The starting design was a nanobody (VHH) modelled against a pyridoxamine 5'-phosphate oxidase-related FMN-binding protein from Actinomycetes. All structures and outcomes here came from computation, and none from experiment.

Target sequence: MSALPKELRDLIESGPIAHLSTTNANGSPQVSAIWIGLDGDDVVSGHLGWRTKLRNIERDPRVVLSFDAPRRPGVFLAEHAVLRCHATLEHTGRAWDLLDRLAKVYLGPEQTFPAPRAEGWIARYRVDRVGGVGPWTA

Starting design: QVQLVESGGGLVQAGGSLRLSCAASGFTSLIQLMAWFRRAPGKEREFVAAILVVLEVTFYTDSVKGRFTISRDHAKNTVSLQMNSLRPEDTAVYYCATIGLGSPRYYWGQGTRVTVSA

Predicted structure:
Amino acid sequence: MSALPKELRDLIESGPIAHLSTTNANGSPQVSAIWIGLDGDDVVSGHLGWRTKLRNIERDPRVVLSFDAPRRPGVFLAEHAVLRCHATLEHTGRAWDLLDRLAKVYLGPEQTFPAPRAEGWIARYRVDRVGGVGPWTA
Amino acid sequence: QVQLVESGGGLVQAGGSLRLSCAASGFTSLIQLMAWFRRAPGKEREFVAAILVVLEVTFYTDSVKGRFTISRDHAKNTVSLQMNSLRPEDTAVYYCATIGLGSPRYYWGQGTRVTVSA
């Protein structure tokens, strides 16, 4: 998938809470909530701590992101996206800048990321397949 | 109405421990972030620790890493700050703060005083 549908790009930039599915060393699933953004056609997330989800990605980069669209009045079924992705990690001070950019979306436009600047990781999700319910599934 | 009530402050000797608690009530929307800030005498309020509630991810200012632990009790809608290996420099009024979904600003508690004697 070389370009994301506009409706999916709009949804990603709207600040949905995304659920990231990774695979533990023993093969069991691990799911956690993350903030997401866009960098070109890649989905991205920032992290200041080396945690289980990052260790899982390092070992097995096949991951899934799932997130809901906002509920609309009178619409019974909630639209949502399910993205099958290949994830890569970069250790970089730019992780904090990504978190600060996302803080303006998730916490509010006048907010800054509350933690002090530090080096961290950017997870980059190349989207291999788009699913779910919504206009992005055409 | 939104209310944040801190408790657990007091006087403790250097090297000791205290556990602060913050009970949140009156929120009608999802709480996005719960945090602790502190203000030492004669200084500005500074960030100590935060938890992004839905993400369950924690953050700390460098001076407290490894000594302080922020945690959340889902059943009681409370956040706690376990403070170990306390130093005189940790003396301050500690404030609980939170941001709800769609709110552009922090809600603040009244603070709880922590005094660490040498």

Residues are numbered sequentially along each chain, not by an antibody scheme. The binder sat on a largely hydrophobic surface. In its CDR2, Leu55 lay against the target's Ala33, Ile34 and Trp35, Leu52 against Trp35, Val54 against Ile17, and Phe59 against Leu48, Phe113 and Ala115. Framework Phe47 covered the target loop from Pro114 to Pro116, and CDR1 Leu33 met target Leu107 and Pro114. In CDR3, Ile99 rested on target Gln111, to which Pro104 made a backbone hydrogen bond.

Each variant was built on and compared with the best design so far, the incumbent.

## V57T and F59I

These mutations replaced binder Val57, which had no stable contact, and Phe59, which lay against target Leu48, Phe113 and Ala115. The resulting complex was predicted to be far looser than the incumbent's. No reliable pose emerged. Losing the broad aromatic ring was a plausible cause, though the two mutations were not separated.

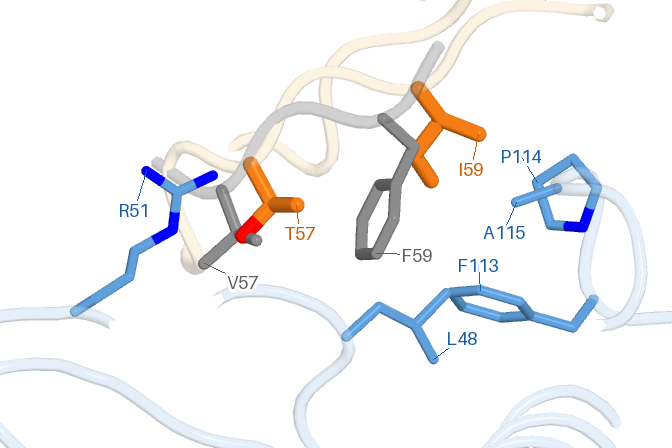
V57T and F59I near target Leu48, Phe113 and Ala115, with old side chains in gray, new ones in orange and target residues in blue. Throughout, dashed lines are the polar contacts of just the one model drawn; the discussion ignores those that don't recur across predictions.

## L52I and L55I

Both binder leucines touched target Trp35, and Leu55 also reached Ala33 and Ile34. Relative to the incumbent, changing both to isoleucine weakened the predicted association. The binder could not be placed with confidence. Branching closer to the backbone may have spoiled the fit at either position.

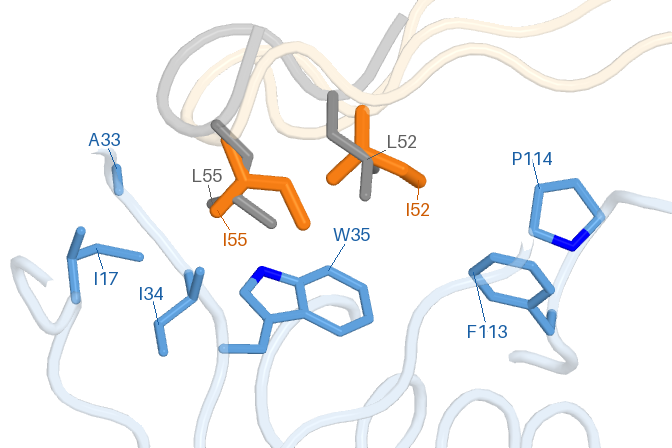
L52I and L55I beside target Ala33, Ile34, Trp35 and Phe113.

## L55V

Binder Leu55, which covered target Ala33, Ile34 and Trp35, was shortened to valine. Benchmarked against the incumbent, the variant ranked far lower for predicted binding. It had no dependable pose, but valine was probably too short to fill this patch.

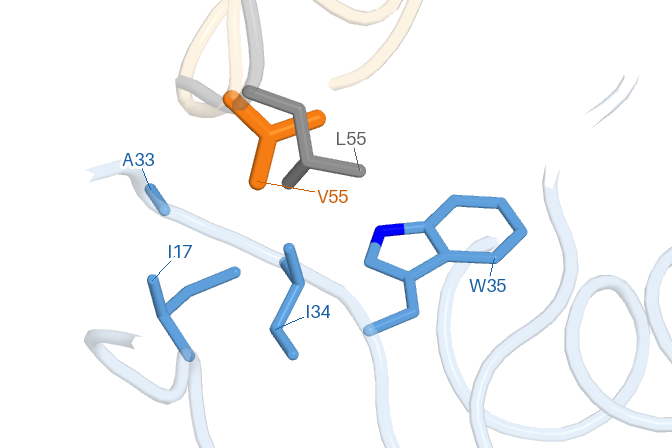
L55V with target Ile17, Ala33, Ile34 and Trp35.

## Y106W

The binder's Tyr106, in CDR3, only grazed target Gln111 and Pro114. With tryptophan engineered in here, the target was expected to find the binder a far looser partner. No convincing arrangement was found. The larger ring may have lacked room, though the tyrosine's light contacts did not explain so large an effect.

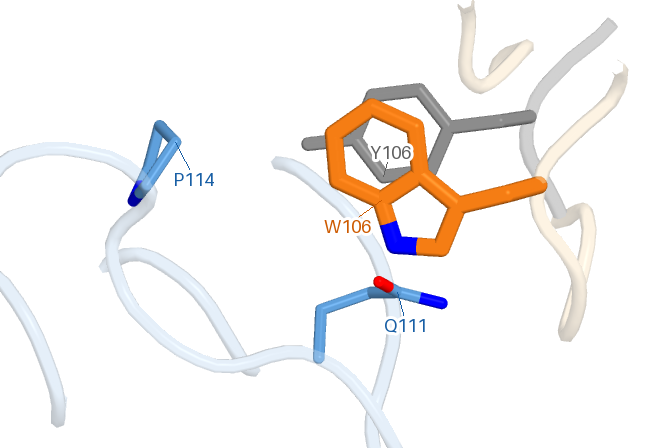
Y106W next to target Gln111 and Pro114.

## L52H and Y106F

Histidine replaced binder Leu52, which rested on target Trp35, while binder Tyr106, at the edge of target Gln111 and Pro114, lost its hydroxyl. The modelled complex was likely much looser than with the incumbent. Its geometry was uncertain. A polar ring may have suited the surface around Trp35 poorly, but Y106F could also have contributed.

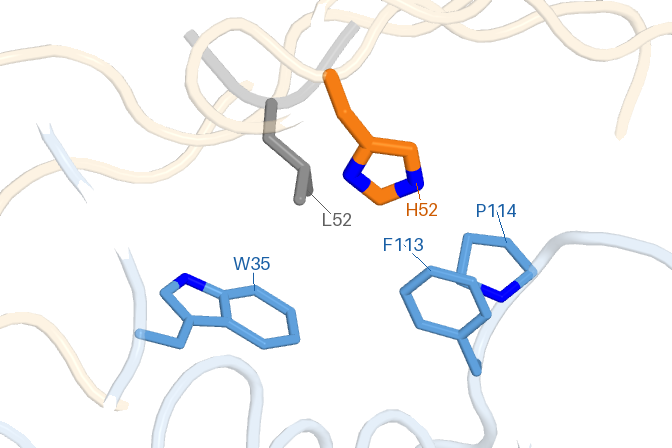
L52H among target Trp35, Phe113 and Pro114.

## Q32M and G100L

Binder Gln32, in CDR1, brushed the target's helical Tyr106 and Leu107, and Gly100, in CDR3, had no lasting contact. Mutating them to methionine and leucine strengthened the predicted association, and this variant became the incumbent. Met32 still only brushed the same residues, Leu100 found no steady partner, and binder Leu33 eased away from target Pro114. The contacts therefore did not explain the gain.

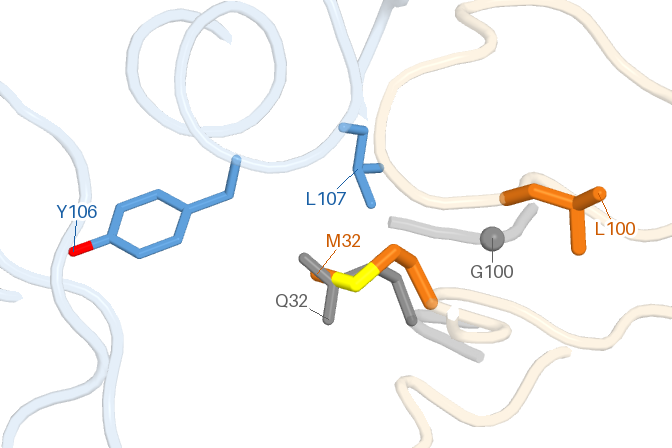
Q32M and G100L with the target's Tyr106 and Leu107.

## L33I

Isoleucine replaced binder Leu33, which had met target Leu107 in the starting design and now only skimmed Pro114. Against the new incumbent, the variant ranked far lower for computed binding. No pose could be trusted. Because the two side chains are equal in size, the result suggested that shape mattered here.

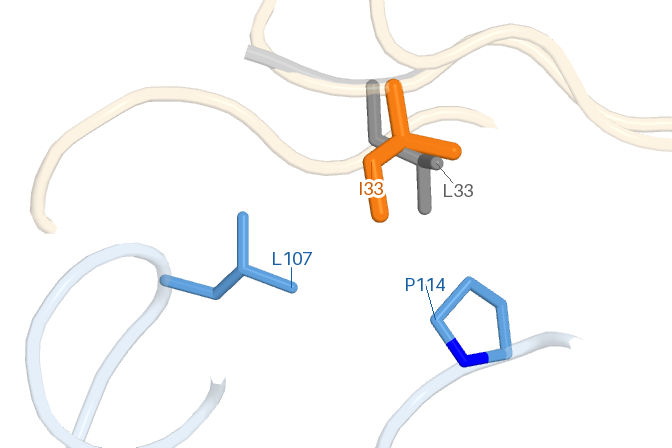
L33I beside target Leu107 and Pro114.

## L52I and L55F

Binder Leu52, on target Trp35, became isoleucine, and Leu55, on target Ala33, Ile34 and Trp35, became phenylalanine. So engineered, the binder was predicted to be a far looser partner than the incumbent. It took no well-defined position. Altered branching next to added bulk may have disrupted the packing around Trp35.

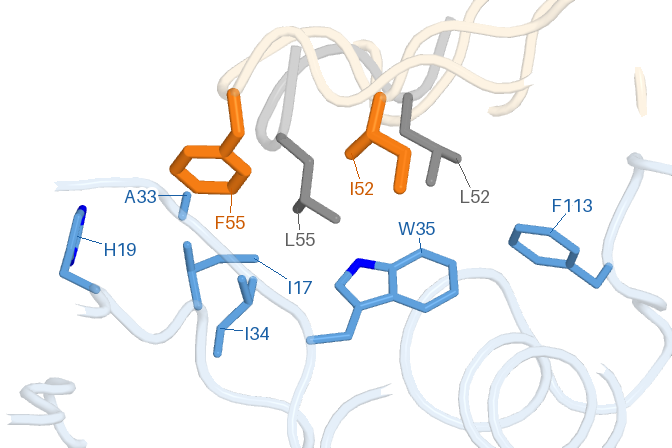
L52I and L55F near target Ile17, Ala33, Ile34 and Trp35.

## V57E and T58S

Neither Val57 nor Thr58 in the binder's CDR2 touched the target consistently. With glutamate and serine in their places, the complex was predicted to be tighter than the incumbent's, and both mutations were carried forward. Glu57 formed a salt bridge with target Lys53, while Ser58 made no steady contact. The new charge pair was the likelier explanation, although V57E was not tested alone.

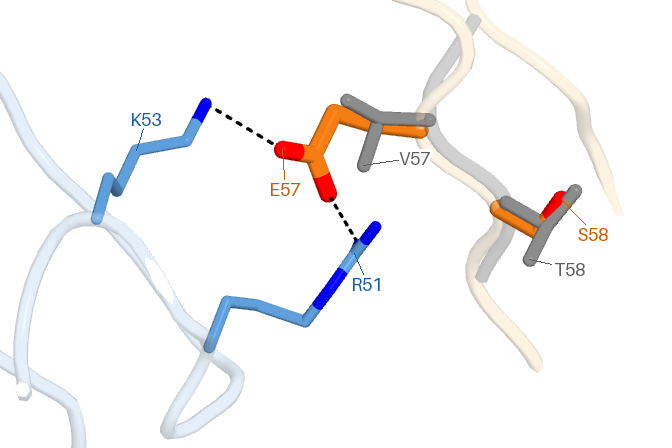
V57E and T58S with target Arg51 and Lys53.

## L33M and I99D

Binder Leu33 lay against target Leu107, and Ile99 against target Gln111. Relative to the incumbent, substituting methionine and aspartate greatly weakened the modelled association. Met33 shifted to target Pro114, which binder Ala50 now also met. Asp99 hydrogen-bonded to Gln111 and lay against Leu107. Placing a charge beside that leucine may have cost more than the bond returned, and losing the Leu33 contact may have added to the penalty.

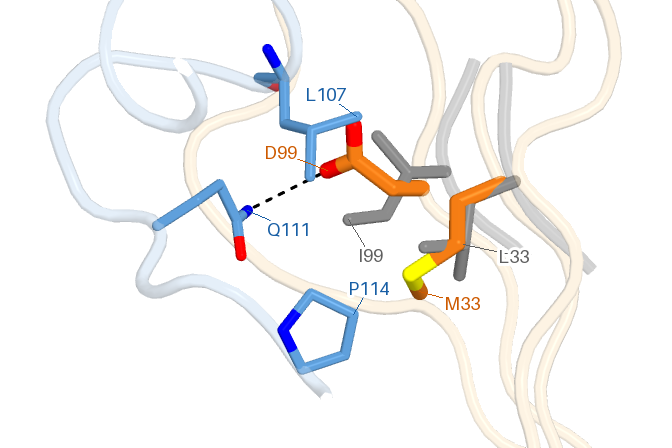
L33M and I99D among target Leu107, Gln111 and Pro114.

## L55F and I99P

Phenylalanine replaced binder Leu55 over target Ala33, Ile34 and Trp35, and proline replaced Ile99 beside target Gln111. The variant ranked below the incumbent for predicted binding. Both new residues kept the old partners, with Phe55 adding target Ile17 and Pro99 adding target Leu107. The backbone hydrogen bond to Gln111 passed from binder Pro104 to Ser103, while Pro104 met target Glu110 and binder Leu33 regained target Pro114. Crowding at position 55 or strain in CDR3 may have outweighed the added contacts.

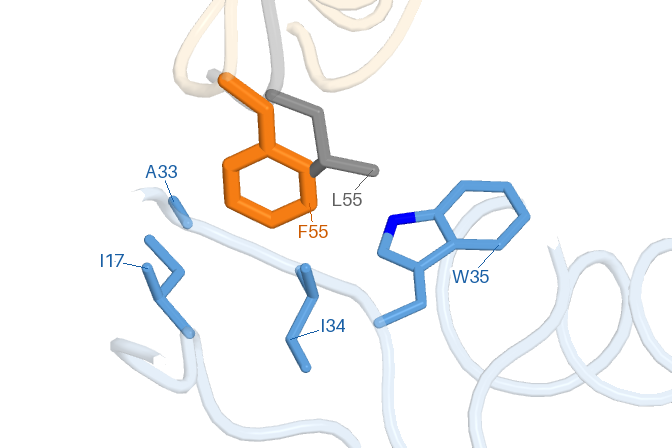
L55F over target Ile17, Ala33, Ile34 and Trp35.

## L55P and E57I

These mutations changed binder Leu55, on target Ala33, Ile34 and Trp35, and Glu57, paired with target Lys53. The target was expected to find this binder a much looser partner than the incumbent. Pro55 kept only Trp35, and Ile57 merely grazed target Phe113. Binder Val54 gained packing with Ala33 and a backbone hydrogen bond to Trp35, but Leu33 lost target Leu107 and Phe47 lost target Pro116. The missing salt bridge and the shifted packing probably both counted.

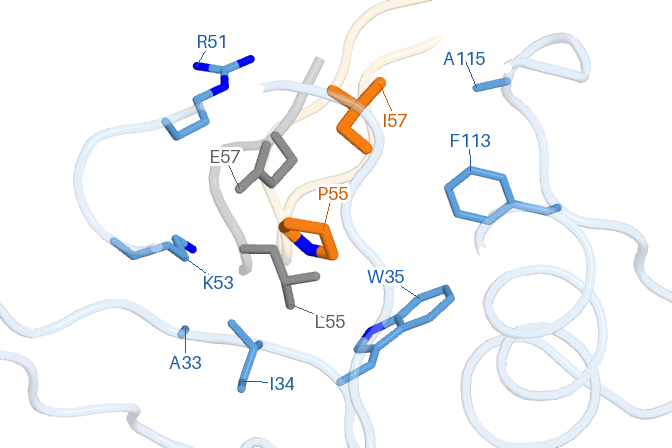
L55P and E57I with target Ala33, Ile34, Trp35, Lys53 and Phe113.

## L55I

Binder Leu55, against target Ala33, Ile34 and Trp35, became isoleucine with no accompanying mutation. The predicted complex was about as tight as with the incumbent, which was retained. Ile55 kept the same partners, and binder Leu52 gained target Phe113. Since isoleucine branches like valine, the earlier L55V result more likely reflected size, although it came from a different background.

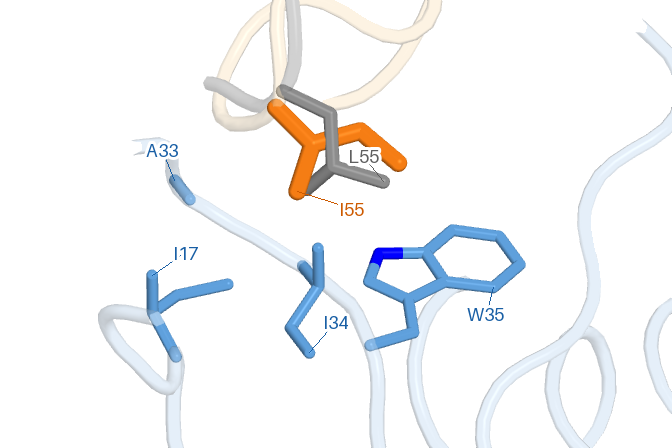
L55I against target Ile17, Ala33, Ile34 and Trp35.

## P104G

Binder Pro104 rested on target Gly108 and made a backbone hydrogen bond to Gln111. Changing it to glycine strengthened the computed association, making this variant the incumbent. Gly104 kept the hydrogen bond and gave up the Gly108 contact. A freer backbone may have let CDR3 settle more comfortably against Gln111.

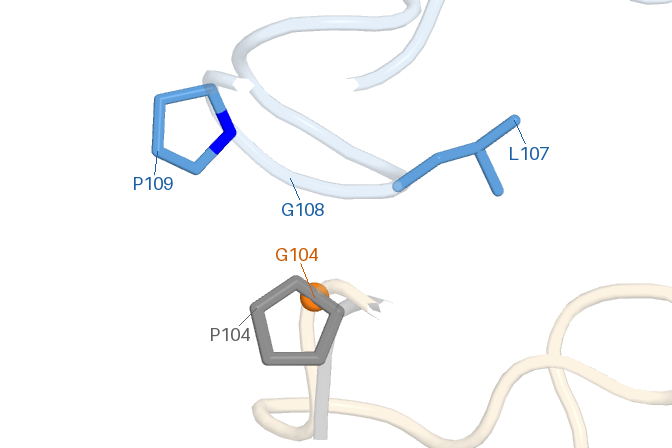
P104G near target Leu107, Gly108 and Pro109.

## A50V and L52Y

Both mutations enlarged a binder side chain: Ala50 lightly touched target Pro114, and Leu52 lay against target Trp35 and Phe113. Benchmarked against the incumbent, the variant ranked far lower for modelled binding. Val50 still made only glancing contact, and Tyr52 kept Trp35 but lost Phe113. The space may have been too confined for the added bulk.

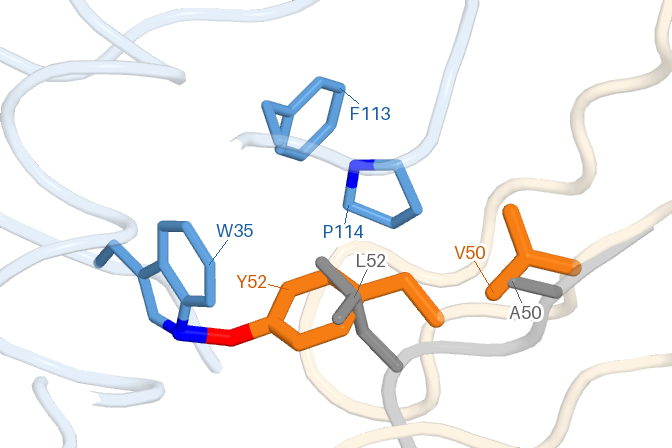
A50V and L52Y beside target Trp35, Phe113 and Pro114.

## L55P and E57V

Binder Leu55 covered target Ala33, Ile34 and Trp35, and Glu57 by now formed salt bridges with both target Arg51 and Lys53. With proline and valine engineered in, the binder was predicted to be a far looser partner than the incumbent. Pro55 again held only Trp35, and Val57 just brushed Arg51. Binder Val54 again picked up Ala33 and Trp35, and Leu52 reached target Leu107, but Phe47 lost target Ala115 and Pro116, and Phe59 lost target Leu48. Together the mutations appeared to unseat the wider interface.

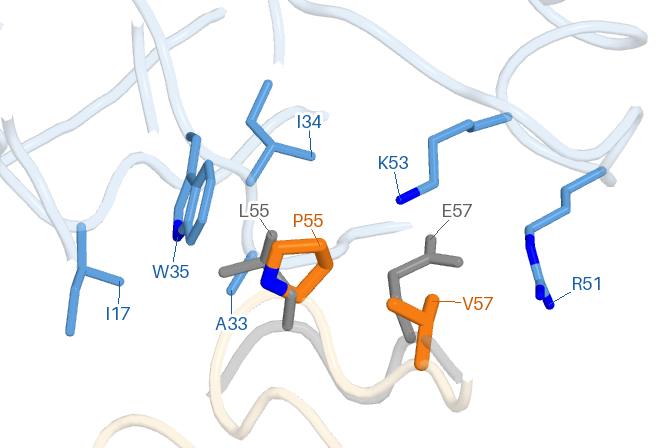
L55P and E57V with target Ala33, Ile34, Trp35, Arg51 and Lys53.

## L52I

Binder Leu52, in contact with target Trp35 and Phe113, became isoleucine on its own. The complex was predicted to be looser than with the incumbent. Ile52 touched the same residues, so the contacts did not explain the loss. Leucine's shape may simply have fitted the aromatic rings better.

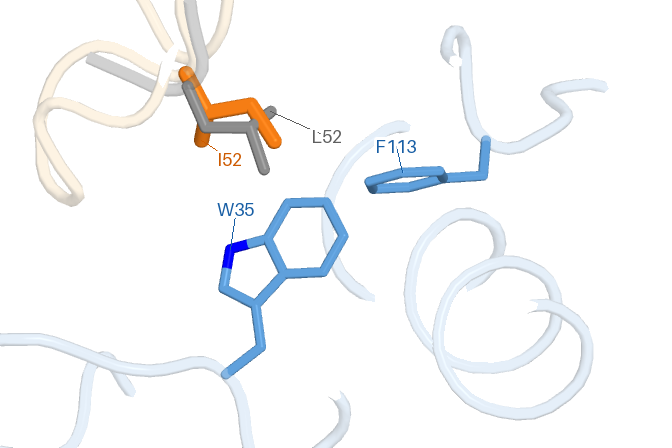
L52I next to target Trp35 and Phe113.

## The final design and what the target favored

The best design carried Q32M, V57E, T58S, G100L and P104G, and ranked far above the start for predicted binding, with a confidently modelled interface.

Final design: QVQLVESGGGLVQAGGSLRLSCAASGFTSLIMLMAWFRRAPGKEREFVAAILVVLEESFYTDSVKGRFTISRDHAKNTVSLQMNSLRPEDTAVYYCATILLGSGRYYWGQGTRVTVSA

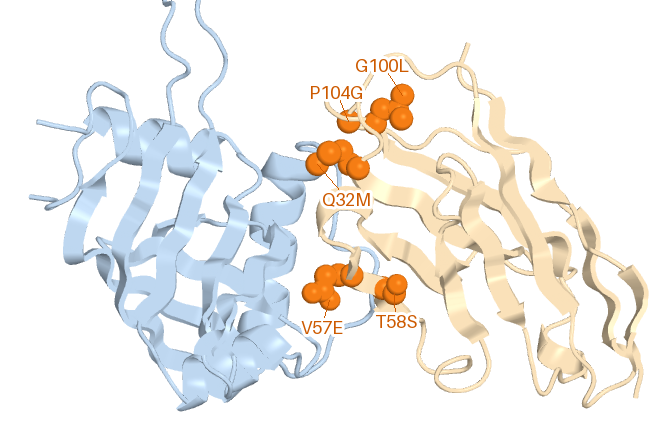
The final complex, with the target in pale blue, the binder in pale orange and side chains that differ from the start as orange spheres.

The predictions favored a closely fitted hydrophobic core. On the binder, that meant leucine at 52 against target Trp35 and Phe113, leucine or isoleucine at 55 against target Ala33, Ile34 and Trp35, and leucine at 33 against target Leu107. Binder Phe47 and Phe59 covered the target loop from Phe113 to Pro116, and Val54 met target Ile17, although positions 47 and 54 were never varied.

Around that core, the predictions favored glutamate at binder position 57, facing target Arg51 and Lys53. In CDR3 they favored Ile99 and Tyr106 packed against target Gln111, with a flexible Gly104 supplying the backbone hydrogen bond. Binder Met32 and Leu100 helped as a pair, for no evident structural reason.

The single mutations predicted to weaken binding were L33I, L52I, L55V and Y106W, so even conservative swaps called for caution. Proline or phenylalanine at 55, a ring at 52, aspartate or proline at 99, and the loss of Phe59 or Glu57 also looked best avoided, though each was seen only alongside another mutation.